Mutating a minibinder against a Caudoviricetes helix-turn-helix protein

The target is a helix-turn-helix domain protein from unclassified Caudoviricetes.

Target sequence: MEGCQVSTTLSQCAKILRHLKEFGSITLFESIYECDCTRLSARIHDLRCRGIPIETEMIDTVNKHGKPIKYAKYRLEDKRVTGN

Starting binder sequence: DKEIKKLIKMLLPLIESILNPKKEDEDKYNKQMKIIYKMYMKIEKTASEKDEEIIQLIKEIMLLILQILDGQNYKENIENLREGIEELKAYLN

Folding the sequences together gives this model.
């Protein structure tokens, strides 16, 4: 079973990481138009395999009709490695 | 106005095809979503202030689609997407 891929995926990972470092977080919207990536969660997994500390935050909100909307926001945490 | 509805009419079948995805590959979904995003940006750039409700609806639909394609199959997301599509169709009529 393969872990991280290094072909075209690497280019997307680099763009996503740059975005995370500049803005602190990324959603699927930014992933599409800035990084050409629809599978953001897969690229986040690849970045996590490289040791980059990324947390997933589920955003719960409502639209103007009162219906719930949920979406993922990924944010970059401190890169500190907390020893155990 | 009429250009926005024309763009939305072109956008709608792309959105509807995602409700019944043929699991071929990610490149197909990437291409489809990039087209949808380009059309959304053109719609938003063309829109006036009276079009803000349809712009918001399209934005919500795209967010739901992106989560579904990303493999986050929340049952609420699928039902909300279907309802959003019905609202979009009503706007065109």
């Amino acid at each position: 079973m393969e872990g991280c891929q290094v072909s075209t995926t690497l280019s997307q990972c680099a763009k996503i990481l740059r975005h995370l470092k500049e803005f602190g977080s990324i959603t699927l919207f930014e992933s599409i138009y800035e990084c050409d990536c629809t599978r953001l969660s897969a690229r986040i997994h690849d970045l996590r395999c490289r040791g980059i500390p990324i947390e997933t935050e589920m955003i719960d909100t409502v639209n103007k009709h009162g219906k719930p909307i949920k979406y993922a926001k990924y944010r970059l945490e401190d890169k500190r490695v907390t020893g155990n | 106005d009429k250009e926005i509805k024309k763009l939305i009419k072109m956008l709608l079948p792309l959105i509807e095809s995602i409700l019944n995805p043929k699991k071929e590959d990610e490149d197909k979904y990437n291409k489809q979503m990039k087209i949808i995003y380009k059309m959304y940006m053109k719609i938003e750039k063309t829109a006036s202030e009276k079009d803000e409700e349809i712009i918001q609806l399209i934005k919500e639909i795209m967010l739901l689609i992106l989560q579904i394609l990303d493999g986050q199959n929340y049952k609420e997301n699928i039902e909300n997407l279907r309802e959003g599509i019905e609202e979009l169709k009503a706007y065109l009529n």

Every structure and every verdict on binding here comes from prediction, not measurement.

Q: What does p.Asn80Arg/p.Glu87His do in the binder's fourth helix?

A: The pair is predicted to be neutral, so the starting design remains the parent sequence. Arg80, like the asparagine before it, only grazes target Lys67 and Pro68. His87 gives up the glutamate's hydrogen bond to target His65, and binder Glu26 loses its salt bridge to target Arg39, with no evident net cost.

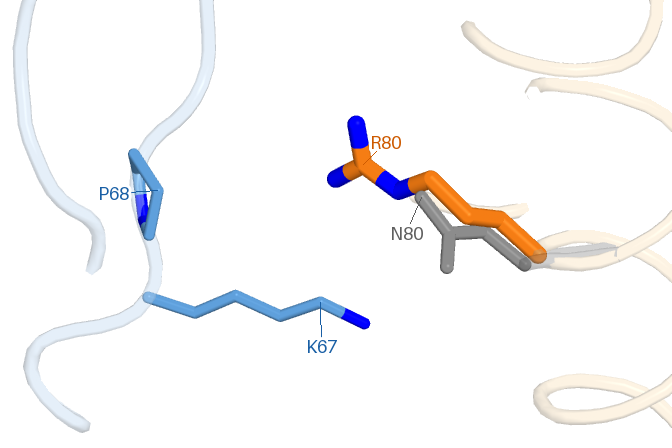
The p.Asn80Arg site, with the old side chain (gray) overlaid on the new (orange) beside target Lys67 and Pro68 (blue). Throughout, dashed lines are the polar contacts of just the one model drawn; the text goes by what most predictions agree on, which may be fewer bonds.

Q: How does p.Ile65Val, in the third helix, fare?

A: It is predicted to be beneficial, and the variant becomes the parent sequence. Neither side chain makes steady contact with the target, and binder Met33 loses touch with target Thr38, so the contacts do not explain the gain.

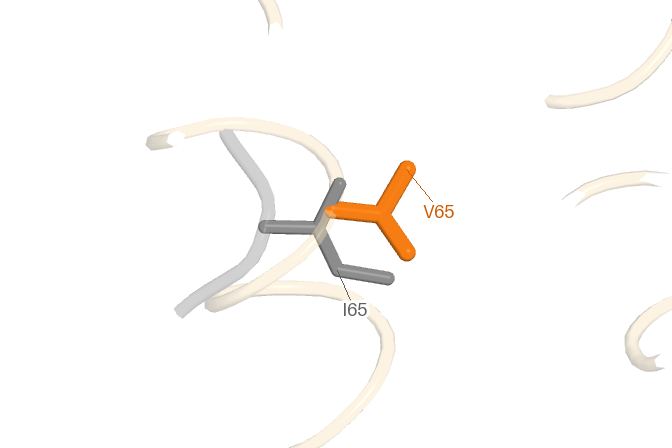
The p.Ile65Val site, with no target residue near enough to draw.

Q: What about p.Glu60Lys/p.Leu66Tyr on the same helix?

A: This variant is disfavored by the calculation and is dropped. In the parent sequence, Glu60 hydrogen-bonds to target Asn63, while Leu66 nestles against target Leu28, Phe29 and Ile32. The variant cannot be placed reliably on the target. Tyrosine may be too bulky for that hydrophobic patch, but the charge reversal could also contribute.

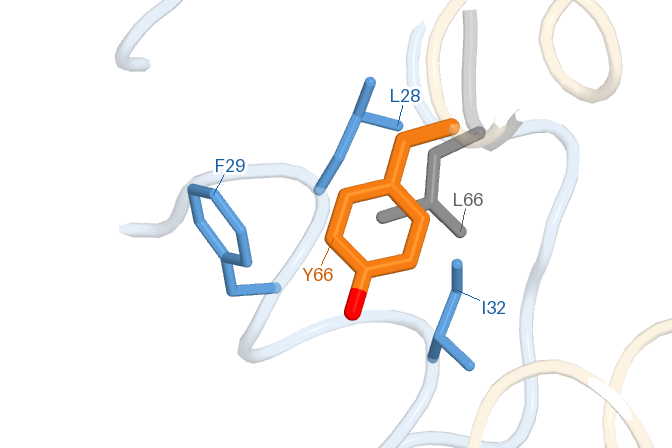
The p.Leu66Tyr site with target Leu28, Phe29 and Ile32.

Q: What comes of shortening a fourth-helix acid with p.Glu87Asp?

A: The mutation is predicted to be tolerated, but it is not kept. In this background, neither glutamate nor aspartate engages the target consistently.

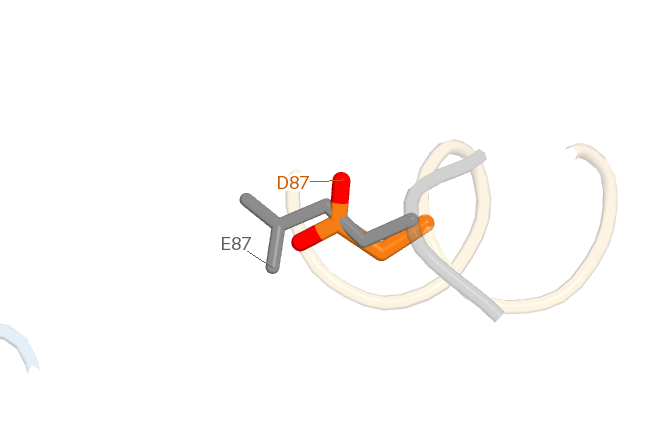
The p.Glu87Asp site, with no target residue in drawing range.

Q: How does p.Lys34Leu/p.Asn80Asp compare with the parent sequence?

A: It is predicted to be deleterious and is set aside. Lys34, in the binder's second helix, forms a salt bridge with target Asp36. Leucine touches target Ile32, Asp36 and Thr38 but cannot pair with a charge, which may be the cost. Asp80 still only brushes target Lys67, and binder Leu69 loses contact with target Thr38. The effects of the two mutations cannot be separated.

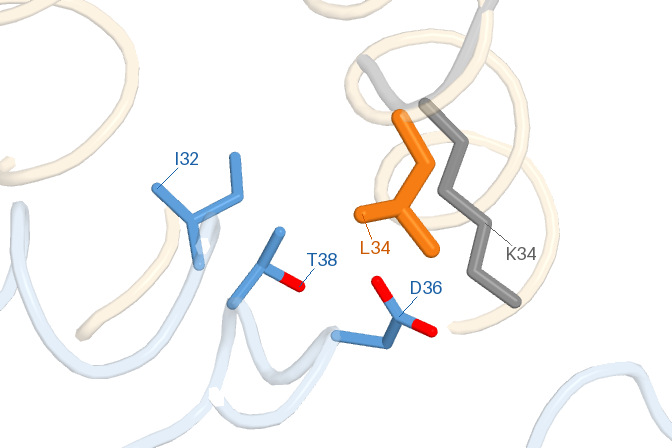
An overlay of p.Lys34Leu with target Ile32, Asp36 and Thr38.

Q: What happens with p.Asn30Asp in the second helix?

A: The change is predicted to be neutral, and the parent sequence stands. Asn30 rests on target Thr38, whereas aspartate hydrogen-bonds to that residue's side chain and backbone and to target Gln12. Binder Met33 regains target Thr38, but binder Tyr37 loses target Phe29, so gains and losses may cancel.

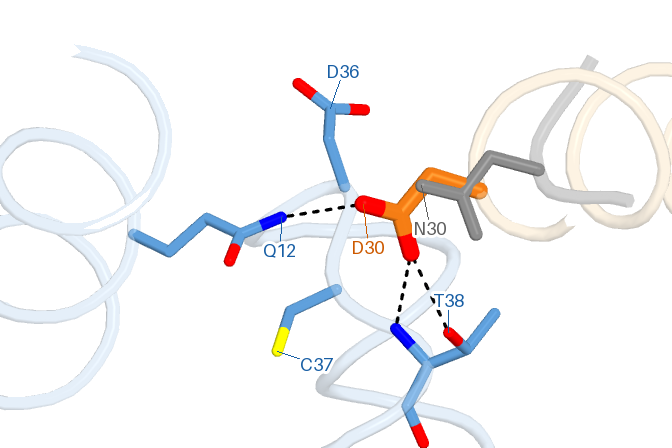
An overlay of p.Asn30Asp with target Gln12, Asp36, Cys37 and Thr38.

Q: What is the effect of p.Lys23Pro/p.Asp70Val?

A: It is predicted to be severely damaging and is discarded. Binder Lys23 lies in a loop with no steady target contact. Asp70, in the third helix, hydrogen-bonds to the backbone of target Leu40 and Ser41 and to the Ser41 side chain. These residues begin a target helix, where exposed backbone NH groups typically welcome a carboxylate. Valine cannot accept such bonds, a likely reason the variant has no dependable modelled position, though the proline may contribute.

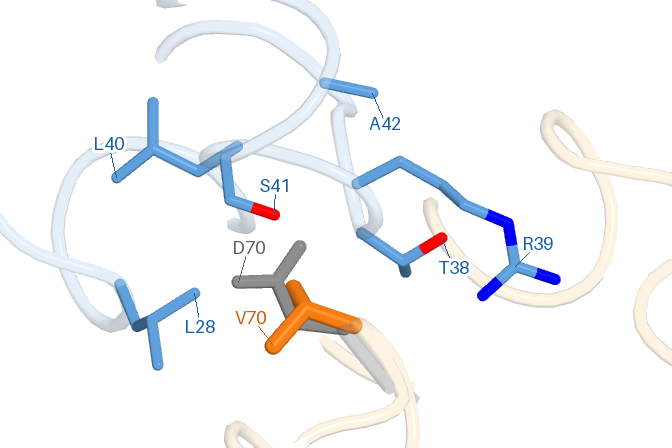
The p.Asp70Val variant laid onto the earlier pose, with target Leu28 and Thr38 through Ala42.

Q: How does the second helix take p.Met41Leu?

A: The calculation favors it, and it is carried forward. Neither methionine nor leucine holds a steady target contact in this comparison, so the interface offers no direct explanation.

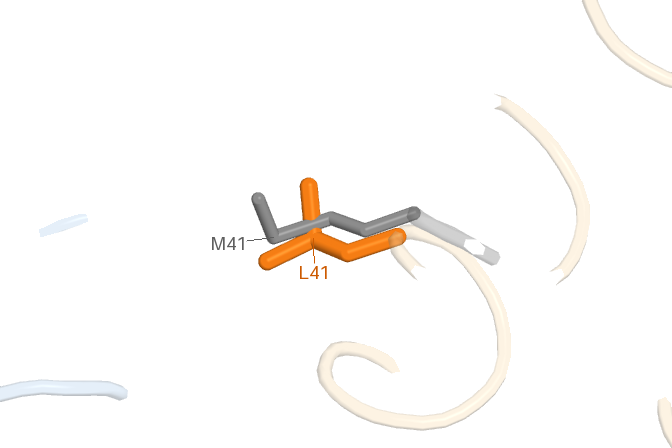
The p.Met41Leu site, with no target residue close enough to show.

Q: What does p.Glu87Asp do now that Leu41 is in place?

A: It is again predicted to be neutral and is not adopted. Binder position 87 still has no lasting partner on the target with either acid.

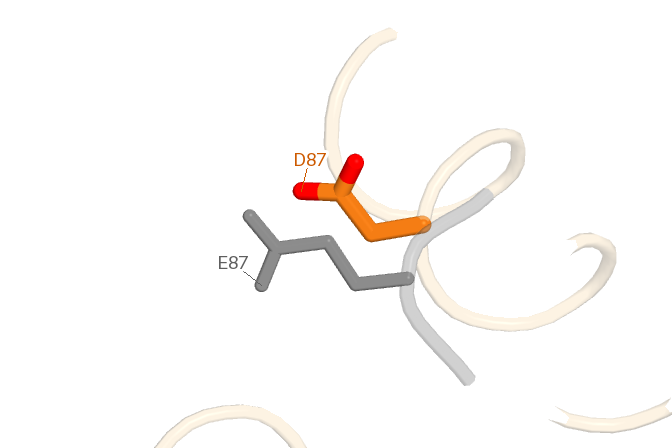
The p.Glu87Asp site, with no target residue near enough to draw.

Q: What about p.Asn30Asp/p.Leu64Ile?

A: The combination is predicted to be deleterious, leaving the parent sequence unchanged. Asp30 gains hydrogen bonds to target Gln12 and the Thr38 backbone, but gives up the asparagine's contact with target Ile32 and its bond to the Asp36 backbone. Binder Lys38 also loses target Tyr33, although other contacts form. Position 64, in the binder's third helix, has no steady target contact either way. Since p.Asn30Asp alone is neutral in an earlier background, the isoleucine or the combination may be responsible.

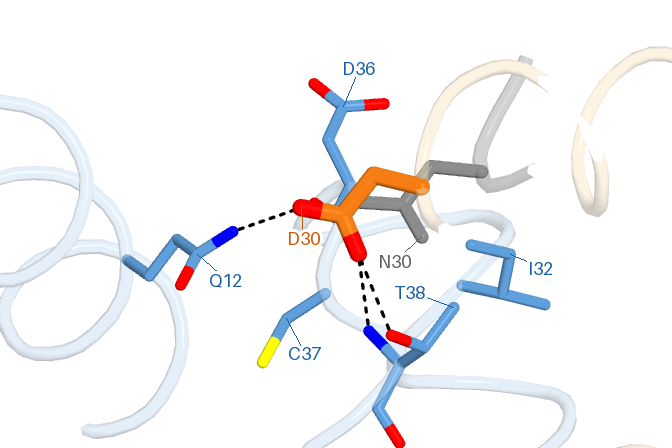
The p.Asn30Asp site with target Gln12, Ile32, Asp36, Cys37 and Thr38.

Q: What does p.Glu16Ser do in the first helix?

A: It is predicted to be tolerated and is not retained. Neither residue engages the target, which fits the lack of effect.

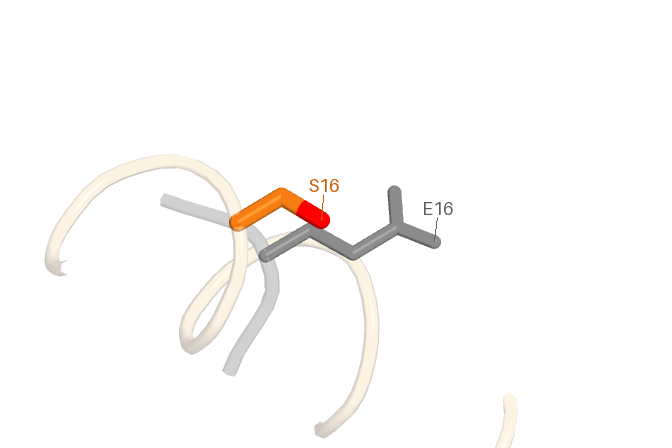
The p.Glu16Ser site, with no target residue in drawing range.

Q: How does p.Asn30Asp/p.Gln67Leu fare?

A: This pair is predicted to be advantageous, and both mutations enter the parent sequence. Asp30 again bonds to target Gln12 and Thr38. In the third helix, Leu67 surrenders the glutamine's hydrogen bond to the target Lys70 backbone, keeps target Leu28 and adds target Tyr71. Binder Leu63 and Leu64 also settle against target Ile69. Given the earlier Asp30 results, a better hydrophobic fit around Leu67 is a plausible explanation, but that mutation is not tested alone.

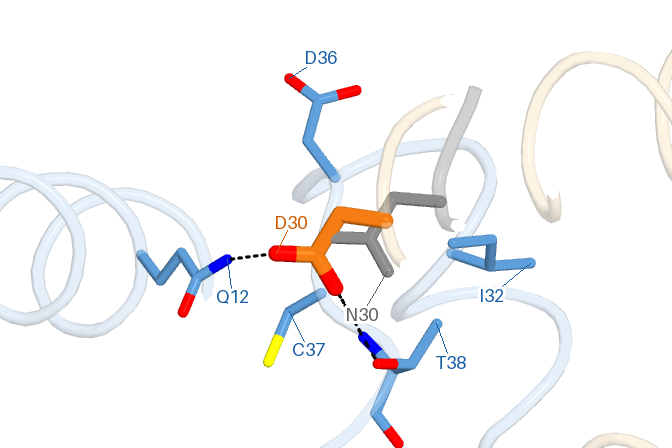
The p.Asn30Asp site among target Gln12, Ile32, Asp36, Cys37 and Thr38.

Q: What follows from p.Leu66Val in the third helix?

A: It is disfavored by the calculation, so Leu66 stays. Valine still reaches target Leu28, Phe29 and Ile32, but binder Tyr37 loses target Ile32 and binder Glu60 loses target Ile69. The shorter, beta-branched side chain probably fills the patch less well, and it is generally less comfortable in a helix.

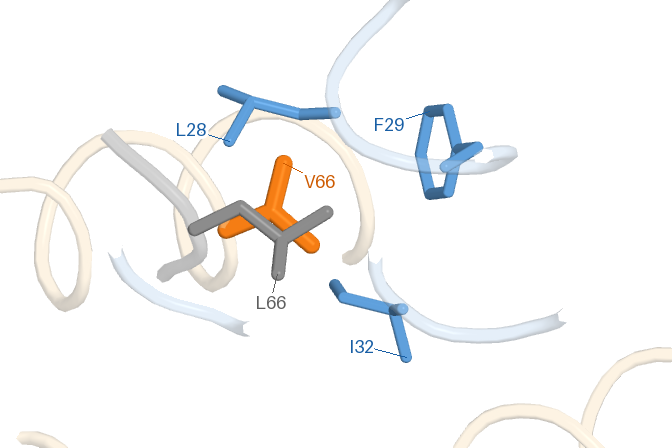
The p.Leu66Val site with target Leu28, Phe29 and Ile32.

Q: What is the effect of p.Glu60Ile/p.Asn80Leu?

A: The variant is predicted to be beneficial and becomes the parent sequence. Ile60 loses the glutamate's hydrogen bond to target Asn63 but stays against target Ile69. Where Asn80 only skims target Lys67, Leu80 lies against both Lys67 and Ile69. Together, the mutations appear to give this strand of the target a more hydrophobic surround, supplied by the binder's third and fourth helices.

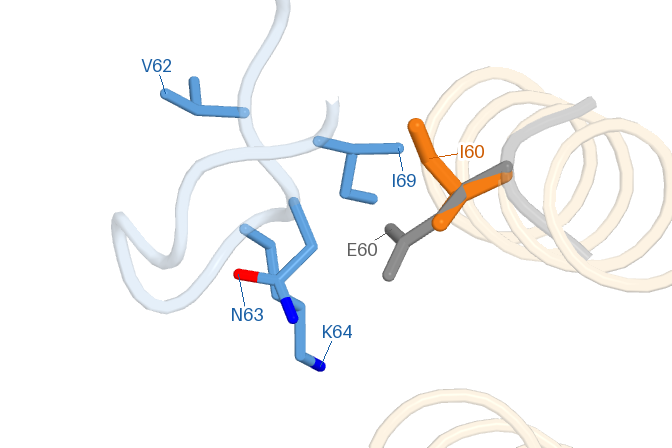
The p.Glu60Ile site with target Val62, Asn63, Lys64 and Ile69.

Q: What happens with p.Asp70Glu/p.Glu87Gln?

A: The pair is predicted to be strongly deleterious and is rejected. Glu70 preserves the hydrogen bonds to target Leu40 and Ser41 but no longer fits closely against target Arg39 and Ser41. Gln87 keeps a hydrogen bond to target His65, yet loses the packing there and the salt bridge that Glu87 now makes with target Lys64. The extra length at position 70, the lost charge at 87, or both could account for the drop.

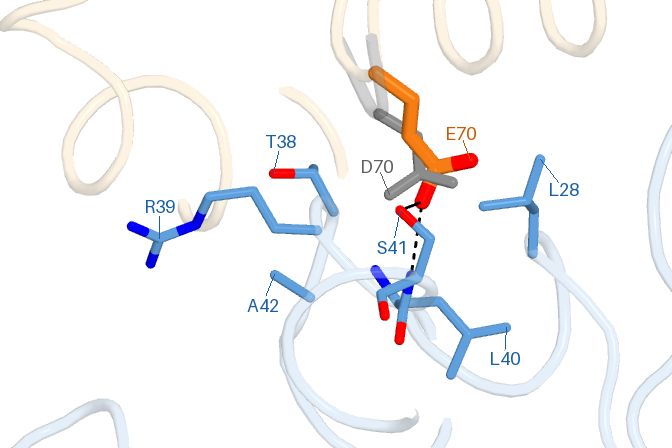
The p.Asp70Glu site with target Leu28 and Thr38 through Ala42.

Q: And p.Asp70Ile on its own?

A: The calculation strongly disfavors it, and Asp70 is retained. No trustworthy arrangement of the complex emerges. This single mutation isolates the importance of the aspartate: as with valine, a hydrophobic side chain presumably leaves target Leu40 and Ser41 without their hydrogen-bond partner.

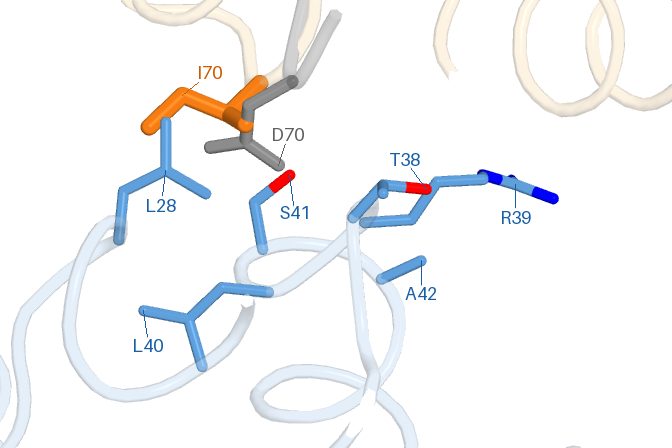
The p.Asp70Ile site with target Leu28 and Thr38 through Ala42.

Q: How does p.Tyr29Asn/p.Glu87Asp compare with the parent sequence?

A: It is predicted to be advantageous, and both mutations are kept. In the second helix, Tyr29 only grazes target Thr38 and Arg39, and Asn29 grazes just Thr38. Asp87 loses the salt bridge to target Lys64 but touches that residue and still hydrogen-bonds to target His65. Binder Glu83 gains a hydrogen bond to target Asn63 and contact with His65. The fourth helix may sit better against this target loop, but p.Glu87Asp alone is neutral in earlier backgrounds, and neither mutation can take sole credit.

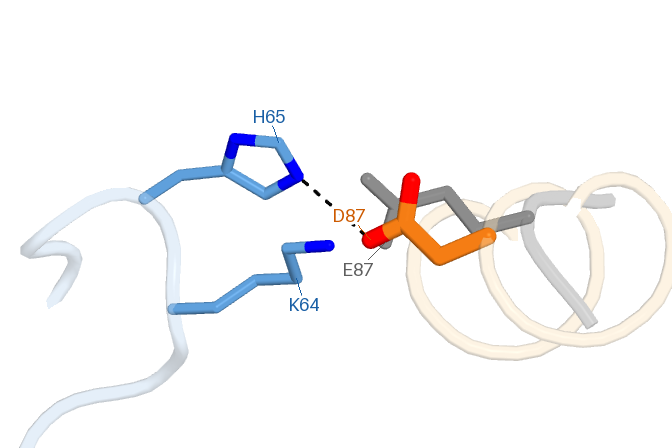
The p.Glu87Asp site with target Lys64 and His65.

Q: What does p.Glu52Lys/p.Leu64Ile do in the third helix?

A: It is predicted to be neutral and is not carried forward. Binder position 52 makes no steady target contact, and Ile64 meets target Ile69 as leucine does. Binder Lys34 loses target Ile32 and binder Ile60 loses target Ile69, without apparent penalty. Isoleucine at position 64 is therefore not costly in every setting.

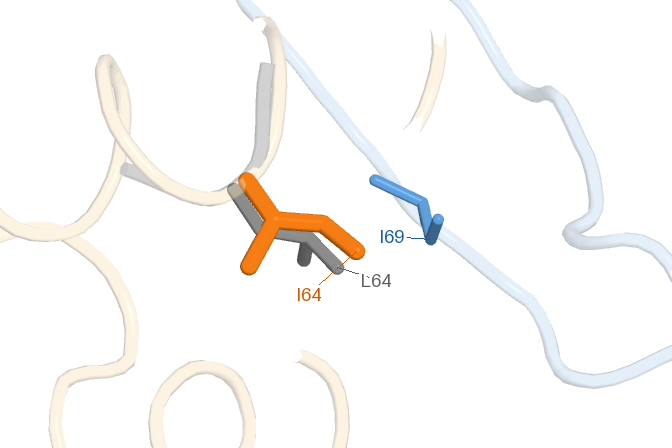
The p.Leu64Ile site with target Ile69.

Q: What about p.Ile60Phe/p.Leu63Arg, also in the third helix?

A: The variant is predicted to be severely damaging and is discarded. Phe60 adds contact with target Lys67, while Arg63 keeps target Phe29 and Ile69 but loses Tyr71. The binder shifts, and despite some new contacts, its Asp30 loses hydrogen bonds to target Gln12 and the Thr38 backbone. A charge in a hydrophobic patch, a bulkier ring nearby, or both may force the move.

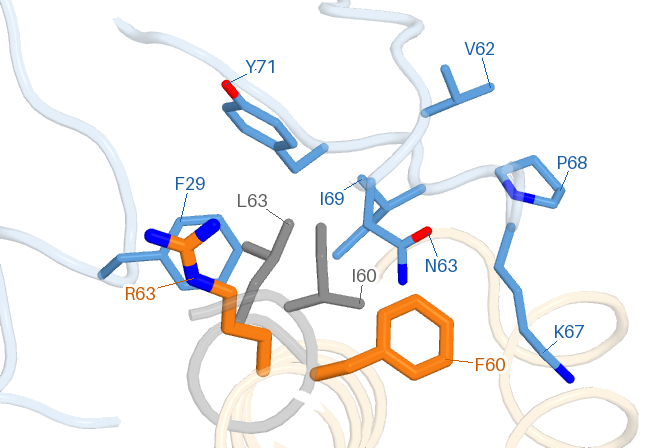
The p.Ile60Phe/p.Leu63Arg sites with target residues including Phe29, Asn63, Lys67, Ile69 and Tyr71.

The best design overall carries p.Tyr29Asn/p.Asn30Asp/p.Met41Leu/p.Glu60Ile/p.Ile65Val/p.Gln67Leu/p.Asn80Leu/p.Glu87Asp. It is predicted to be far better than the start, and its interface is modelled with confidence.

Final binder sequence: DKEIKKLIKMLLPLIESILNPKKEDEDKNDKQMKIIYKMYLKIEKTASEKDEEIIQLIKIIMLLVLLILDGQNYKENIELLREGIEDLKAYLN

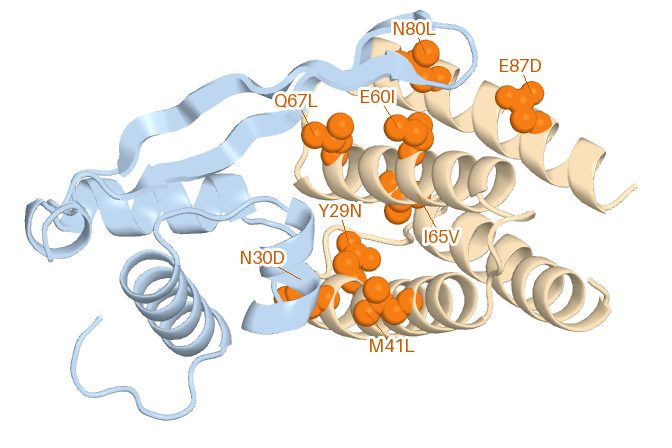
The whole final complex, with the target pale blue, the binder pale orange and side chains that differ from the start as orange spheres.

Q: What does this target want from a binder?

A: The predictions most clearly favor aspartate at binder position 70, bonding to the start of the target helix at Leu40 and Ser41. Beside it they favor a hydrophobic face, with binder leucines 63, 66 and 67, joined by Met33 and Tyr37, covering target Leu28, Phe29, Ile32 and Tyr71. Aliphatic side chains at binder positions 60, 64 and 80 extend that face over target Ile69. Binder Val65 and Leu41 are each favored for less obvious reasons, although Leu41 touches target Tyr33 in the final model.

Polar residues line the edges of the favored design. Binder Lys34 pairs with target Asp36, binder Glu26 with target Arg39 and Arg43, and binder Glu83 with target Lys67. Binder Asp30 bonds to target Gln12 and Thr38, and binder Asp87 to target His65, though neither brings a predicted gain when introduced alone.

The predictions argue against a hydrophobic residue at binder position 70 and against shrinking Leu66 to valine. With less certainty, because each comes with a second mutation, they also disfavor glutamate at 70, tyrosine at 66, arginine at 63, lysine or phenylalanine at 60, and leucine in place of the salt-bridging Lys34.